# Side-chain replacements in a nanobody against a HEAT repeat protein

Our target was a HEAT repeat domain-containing protein from Zetaproteobacteria.

Target sequence: MKRLPGALMTDDDSQSSHAGFLLTVLADKDEDACLRENAAVYLGHMDDPMILAALICLASDADQYDRLLERCGNAIAETWDRNRDFDIRPVIDQVTEPAREAIRGWLNSK

Starting nanobody, numbered sequentially along its chain: QVQLVESGGGLVQAGDSLTLSCAASGRISINLLVGWFRQHPGKEREFVASILVPVGLPYYADSVKGRFTISRDDVKNMVYLQMNSLKPEDTAVYYCAALDISDVYDFFTGEYYWGQGTQVTVSS

The two are predicted to dock like this:
Amino acid sequence: MKRLPGALMTDDDSQSSHAGFLLTVLADKDEDACLRENAAVYLGHMDDPMILAALICLASDADQYDRLLERCGNAIAETWDRNRDFDIRPVIDQVTEPAREAIRGWLNSK
Amino acid sequence: QVQLVESGGGLVQAGDSLTLSCAASGRISINLLVGWFRQHPGKEREFVASILVPVGLPYYADSVKGRFTISRDDVKNMVYLQMNSLKPEDTAVYYCAALDISDVYDFFTGEYYWGQGTQVTVSS
């Protein structure tokens, strides 16, 4: 099996460029915390499989600080709430406690 | 450490159906984003469909919406692409790809696992 640099799992090139920049900011552990947290918020407004995967990936990483994990959890819950077209329970089970609490807070505010 | 093998390609007529299969082997993980891509002669690979395995959420390229369906069988560690109402313009090499979302470094560096591809040819 041969590994290749990533093609995006989406068909929207303009959306991919904007999402790509926000994902780069979100992923950079040396980036300004406010910028990272805002990137998570903006990404939560987008319906894209790579974005949801990235949010779940970070929300599950115990090495990230609590406020970023909370923002990722909020973004995941917001994404789920828009269309309600997937099961959020496996996400709740696997993410870190700050992200889990954020998701539960979102669900309870309804 | 994940190996992907595609199968199910072949020659069919316009309007026919085919099911492609992607078998994943190695470490069993539900934390995958699995996708199908296709490559027309002389073109770059283009996205066809994906499934975010932990939550079962599918996504489709506009050109295949309503005709193609992606699904997963967790017992068999298989991902399927059901292709209905095939057209000559669906002719391509189809590749299965996977991204492990349980590893932050691997995910954000874009280190996909790729299969070797399976040819689909749709004659008019």

Every structure and binding outcome here came from computation, and none was measured.

## CDR2 and CDR3 around the target's helices

We began with L52I/I101L/F107L. The binder's Leu52 lay against target Leu52 and Ala53, Ile101 grazed Ala53, Ile56 and Cys57, and Phe107 covered Met50, Ala53, Ala54 and Cys57. After these replacements, predicted affinity fell far below that of the starting design, which remained the working design. The pose shifted. Ile52 added target Pro49 and Leu101 met Ala53, but Leu107 reached only Met50 and Ala54. Leucine may have covered that patch less well than a ring, though the three changes could not be separated.

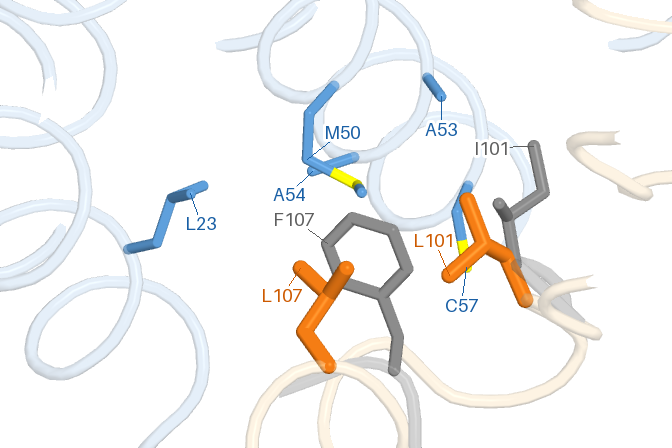
F107L and I101L near target Met50, Ala53, Ala54 and Cys57, with old side chains gray, new ones orange and target residues blue. The close-ups each come from a single predicted structure, whose polar contacts are dashed; a bond that most other predictions lack is treated as absent in the text.

Trial 2 was L57V/L99I/I101L. The binder's Leu57 had rested on target Asp85 and Phe86, Leu99 on Met50, and Ile101 lightly on the helix around Ala53. The combination appeared severely detrimental to predicted binding. No reliable pose emerged, so there were no new contacts to interpret.

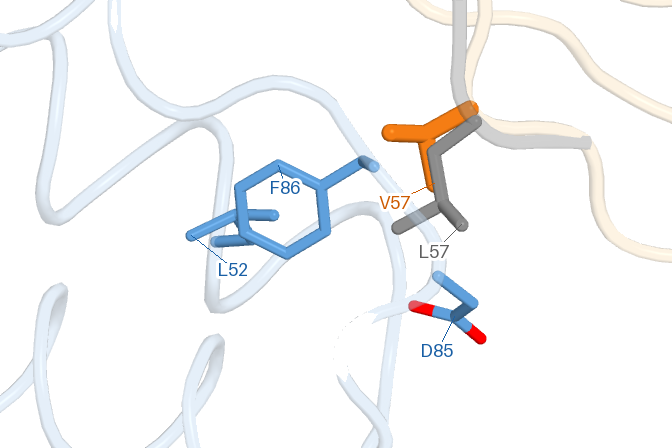
L57V, laid onto the earlier pose, near target Leu52, Asp85 and Phe86.

Next came P54S alone, at a CDR2 proline that just brushed target Pro90. On this prediction, it made binding weaker. Ser54 formed a hydrogen bond to target Gln94, but the pose moved, and the binder's Val55 traded Phe86 for Pro90 and Val91 while its Leu33 lost Pro49. The new bond apparently did not pay for the rearrangement.

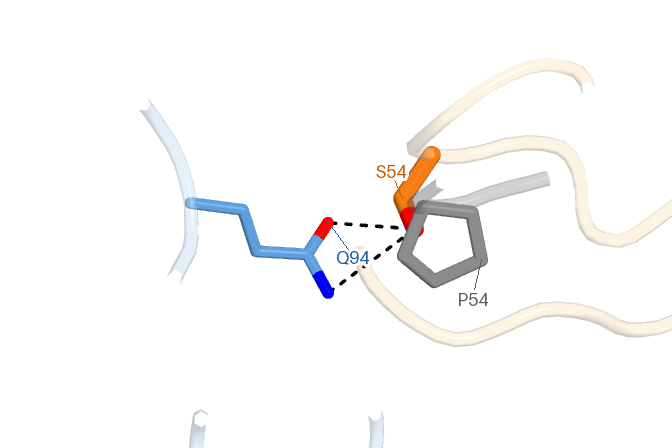
P54S beside target Gln94.

Trial 4, F107W, enlarged the ring covering target Met50, Ala53, Ala54 and Cys57. What did that do to the binder? It lowered predicted affinity sharply and left no trustworthy pose. Perhaps the larger indole did not fit with the surrounding loop as it then stood.

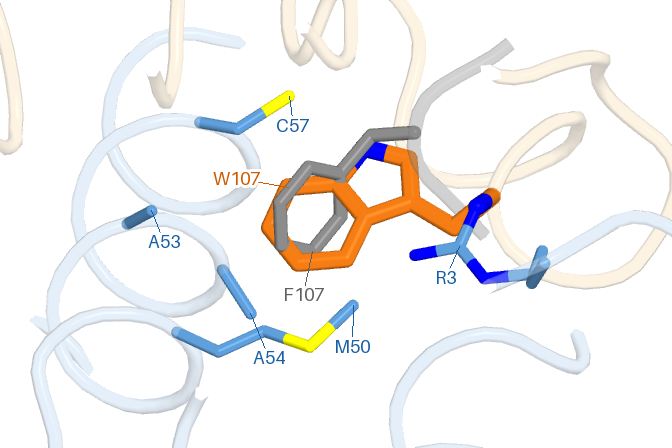
F107W among target Arg3, Met50, Ala53, Ala54 and Cys57.

## Around target Met50

In trial 5, L33Q/L57V/Y112K, the old Leu33 had touched target Pro49 and Met50, and Leu57 had touched Asp85 and Phe86. Tyr112 had skimmed Lys2, Arg3, Leu4 and Met50. Predicted affinity went steeply down, and the binder could not be placed with confidence. Putting an amide and a charge near a greasy methionine was a plausible cause, but neither was tested alone.

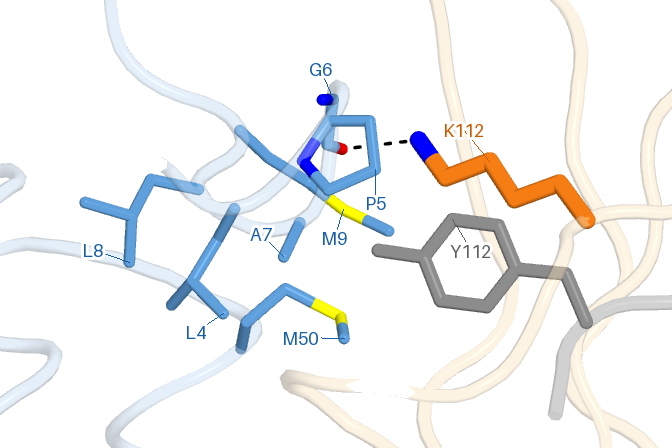
Y112K near target Leu4 through Met9 and Met50.

Trial 6 isolated L99I, at the CDR3 leucine resting on target Met50. Afterward, the binder showed a predicted loss in affinity relative to the working design. Ile99 made no consistent target contact, and the binder's Leu33 lost Pro49. Isoleucine has the same atoms as leucine but branches closer to the backbone, so shape probably mattered here.

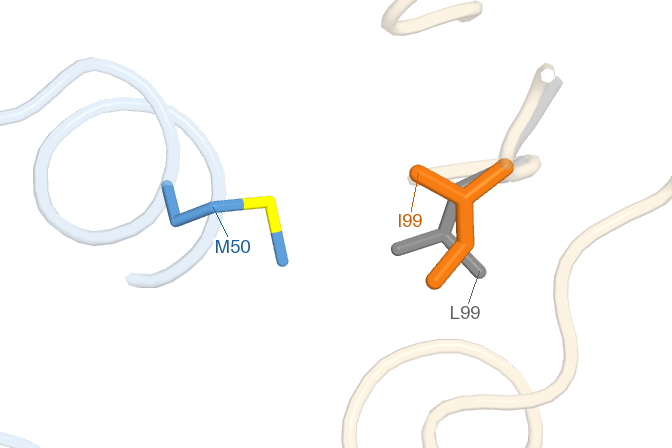
L99I beside target Met50.

Then came L33P/S50E/F107I. The binder's Leu33 had contacted target Pro49 and Met50, its Ser50 had grazed Pro49, and Phe107 had covered the patch from Met50 to Cys57. This set appeared highly damaging to modelled binding and gave no dependable pose. Proline restricts the backbone, glutamate is costly to bury and isoleucine lacks a flat face, so any of them could have contributed.

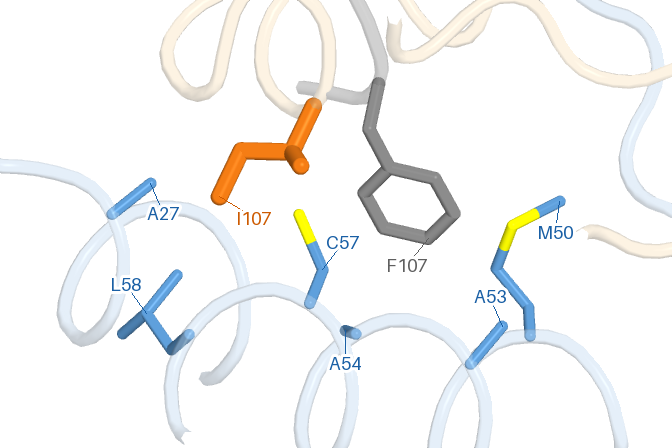
F107I, laid onto the earlier pose, near target Met50, Ala53, Ala54 and Cys57.

Trial 8 was I30S/F107W/F108Y. Ile30 had no regular target contact, Phe107 occupied the Met50 patch, and Phe108 lay on target Ala27, Ala54 and Leu58. On this prediction, binding became much weaker, again without a credible pose. F107W had done as much by itself, so we learned little about the other two replacements.

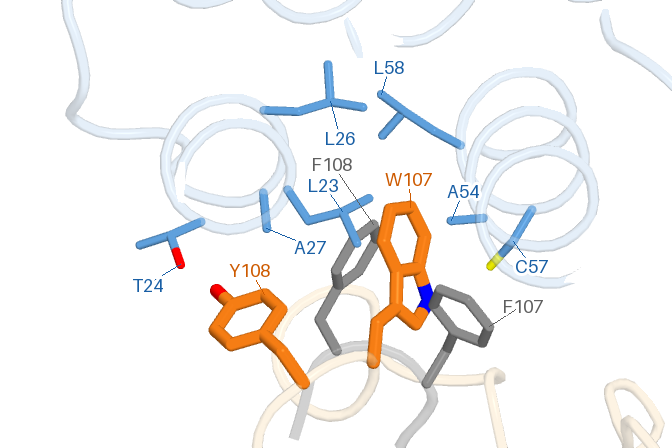
F107W and F108Y near target Leu23, Ala27, Ala54, Cys57 and Leu58.

## CDR3 and the target's N-terminal region

Trial 9, Y112T, replaced the tyrosine that skimmed target Lys2, Arg3, Leu4 and Met50. Its effect on the binder was a large drop in predicted affinity. The complex had no well-defined pose, and such faint original contacts did not explain so large a change.

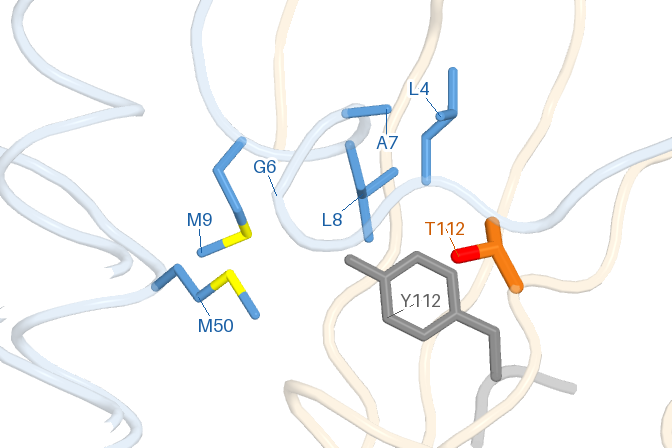
Y112T near target Leu4, Gly6, Leu8, Met9 and Met50.

Trial 10 put leucine at that same lightly touching position, Y112L. Computed affinity came out far below the working design's. Leu112 met target Lys2, but the pose shifted, and the binder's Leu33, Leu57 and Val104 lost Pro49, Asp85 and Asp61, respectively, despite some gains elsewhere. Taken with the threonine result, this suggested that the tyrosine ring helped support CDR3 or orient the binder.

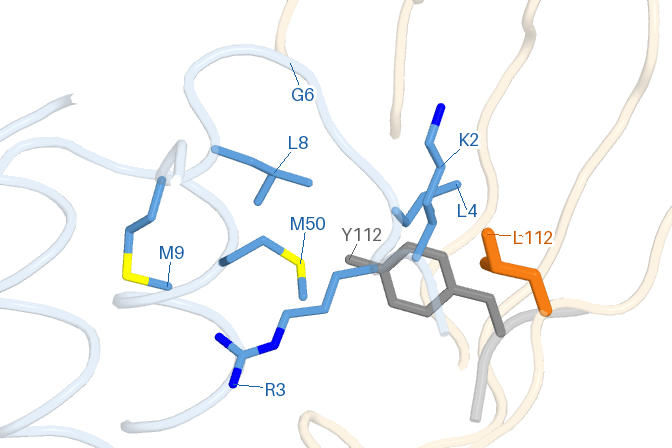
Y112L near target Lys2, Arg3, Leu4 and Met50.

Trial 11 combined I30P/L57V/F108V. Ile30 made no lasting target contact, Leu57 touched target Asp85 and Phe86, and Phe108 touched Ala27, Ala54 and Leu58. After these replacements, the binder showed a predicted gain in affinity, and this became the working design.

The pose shifted. Pro30 still had no steady partner, and Val57 kept Phe86. Val108 settled against target Leu23, and its backbone hydrogen-bonded to Arg3 and to the backbone of Gly6. The binder's Phe47 also gained Pro49, while Val55 left Phe86 and reached Gln94. A smaller residue at 108 may have let CDR3 reseat, but the credit belonged to the three together.

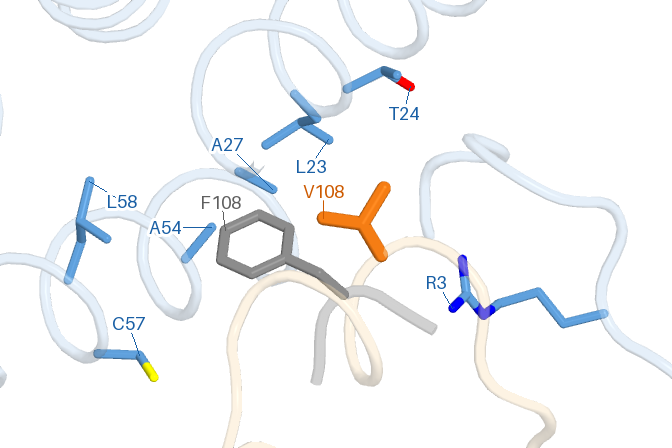
F108V near target Arg3, Leu23, Thr24, Ala27, Ala54 and Leu58.

Trial 12 brought F107W into this new setting, where Phe107 touched target Met50, Ala53 and Ala54 and made a backbone hydrogen bond to Arg3. It appeared inconsequential for predicted binding, and phenylalanine stayed. Trp107 kept Met50 and Ala54 and reached Leu23 and Ala27, giving up Ala53 and the Arg3 bond. Compare that with trial 4: the new pose, or the smaller neighbor at 108, may have made room for the indole.

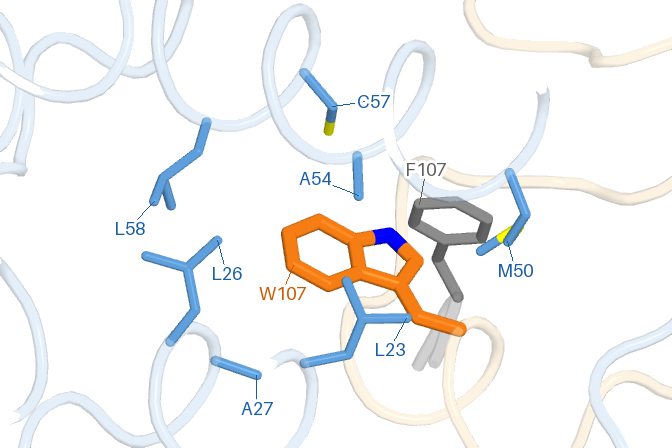
F107W among target Leu23, Ala27, Met50, Ala54 and Cys57.

Next was Y105T, at a CDR3 tyrosine lying against target Ala27. On this prediction, it made binding stronger, and it was carried forward. Thr105 only grazed Ala27, so the contacts did not explain the gain. The shorter side chain might simply have suited the loop better.

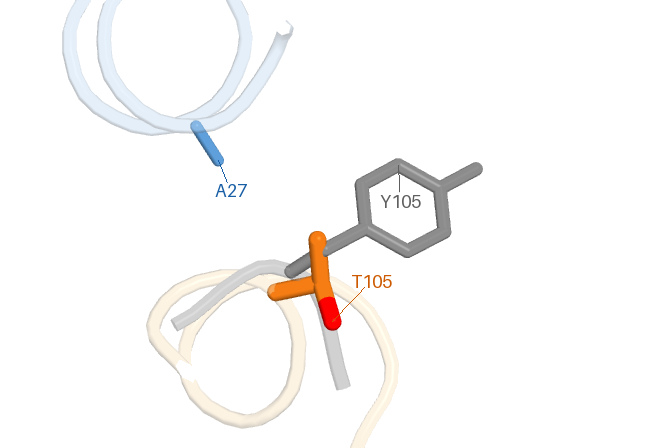
Y105T beside target Ala27.

## CDR2 and the neighboring CDR3 contacts

Trial 14 revisited P54S, with the binder's Pro54 now just brushing target Gln94. What did it do this time? It raised predicted affinity and joined the working design. Ser54 hydrogen-bonded to Gln94, as in trial 3, but without the accompanying change of pose. The position was already next to the glutamine, so the hydroxyl could probably reach its partner at little cost.

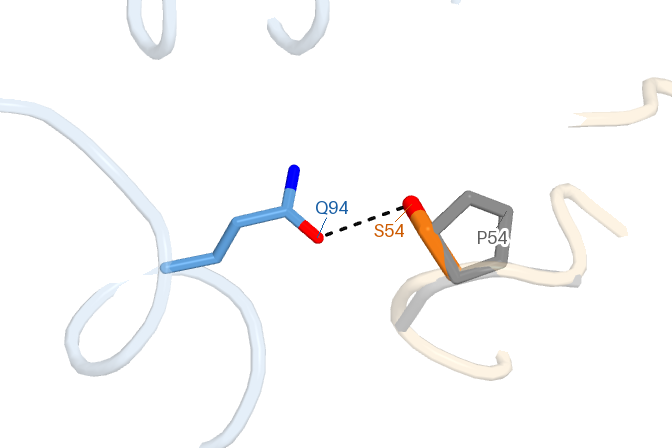
P54S beside target Gln94.

Trial 15 was S54A/Y59H/I101K. Ser54 had bonded to target Gln94, and Ile101 had lightly touched Cys57. Tyr59 had lain against Asp47, Asp48 and Pro49, hydrogen-bonding to the backbone of both aspartates. Predicted affinity dropped a long way, and no convincing pose remained. Alanine could not keep serine's bond, histidine lacked tyrosine's reach, and lysine brought a charge toward a nonpolar patch. Any of these might have been responsible.

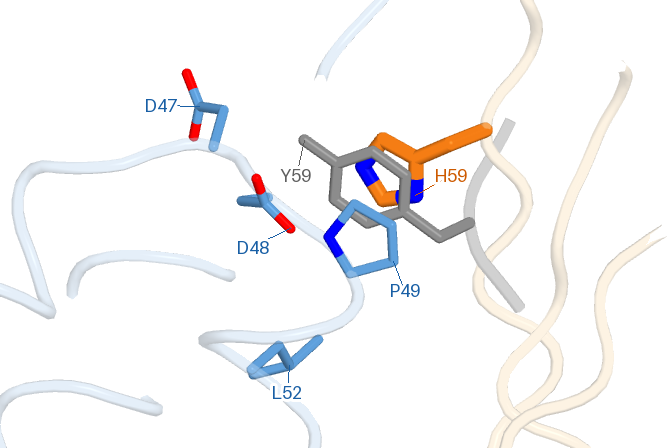
Y59H near target Asp47, Asp48, Pro49 and Leu52.

Trial 16, F107Y, added a hydroxyl to the ring covering target Met50, Ala53, Ala54 and Cys57. After it, the binder showed a predicted loss in affinity relative to the working design. Tyr107 kept Met50 and Ala54 and gained Leu23, but lost Ala53 and Cys57, while the binder's Ile101 picked up Ala53. Since tryptophan had been tolerated in trial 12, size alone seemed an unlikely cause. The hydroxyl may have been poorly accommodated among nonpolar neighbors.

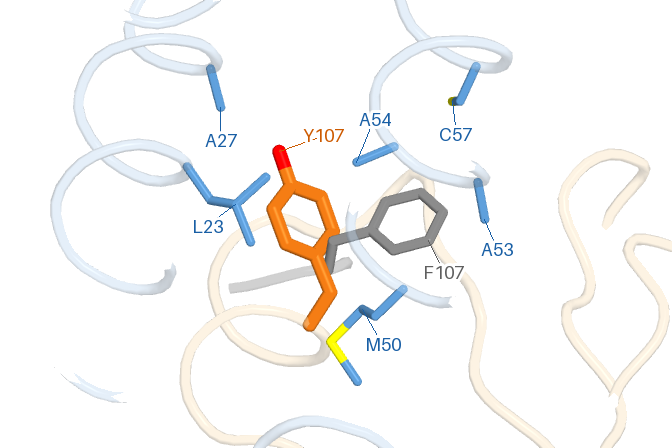
F107Y among target Leu23, Met50, Ala53, Ala54 and Cys57.

In trial 17, V55F/F107D/V108F, the old Val55 had nestled among target Ile56, Pro90, Val91 and Gln94. Phe107 had covered the Met50 patch, and Val108 had touched Leu23 and Thr24. The set appeared very harmful to predicted binding, and no reliable pose was found. Burying an aspartate or crowding either valine site could have accounted for it.

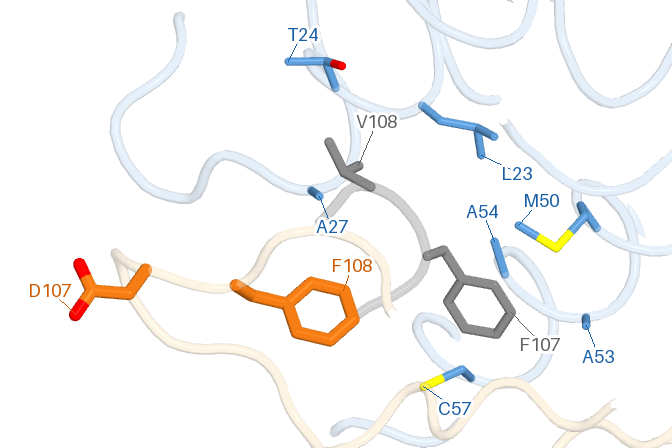
V108F and F107D, laid onto the earlier pose, near target Leu23, Thr24, Met50 and Ala54.

## The interface as a whole

The best design overall came from trial 14 and carried I30P/P54S/L57V/Y105T/F108V. It had a confidently modelled interface and was predicted to bind far better than the start.

Its sequence: QVQLVESGGGLVQAGDSLTLSCAASGRISPNLLVGWFRQHPGKEREFVASILVSVGVPYYADSVKGRFTISRDDVKNMVYLQMNSLKPEDTAVYYCAALDISDVTDFVTGEYYWGQGTQVTVSS

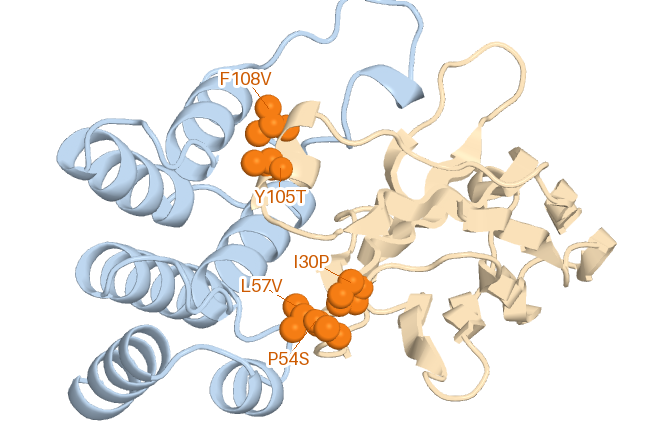
The whole complex, with the target pale blue, the binder pale orange and side chains that differ from the start as orange spheres.

So what did this target want? The predictions favored nonpolar cover over its Met50, Ala53, Ala54 and Cys57, supplied by the binder's Phe107, with Leu33, Leu99 and Tyr112 also gathered around Met50. Position 107 did best with phenylalanine, tolerating tryptophan only in the later setting. Beside it, the favored design placed a compact Val108 on target Leu23 and Thr24, Val104 on Ala27 and Leu58, and a small threonine at 105.

On the CDR2 side, it fitted Val55 among target Ile56, Pro90 and Val91, and Val57 against Phe86. Its polar contacts came from Tyr59 to the backbone of target Asp47 and Asp48, framework Lys65 to Asp85, and Ser54 to Gln94. That serine helped only once the pose had brought it alongside its partner.

The predictions argued against isoleucine at 99, tyrosine at 107 and loss of the ring at 112. More tentatively, because these changes came in groups, they disfavored charges near the nonpolar patch and bulky rings at 55 and 108.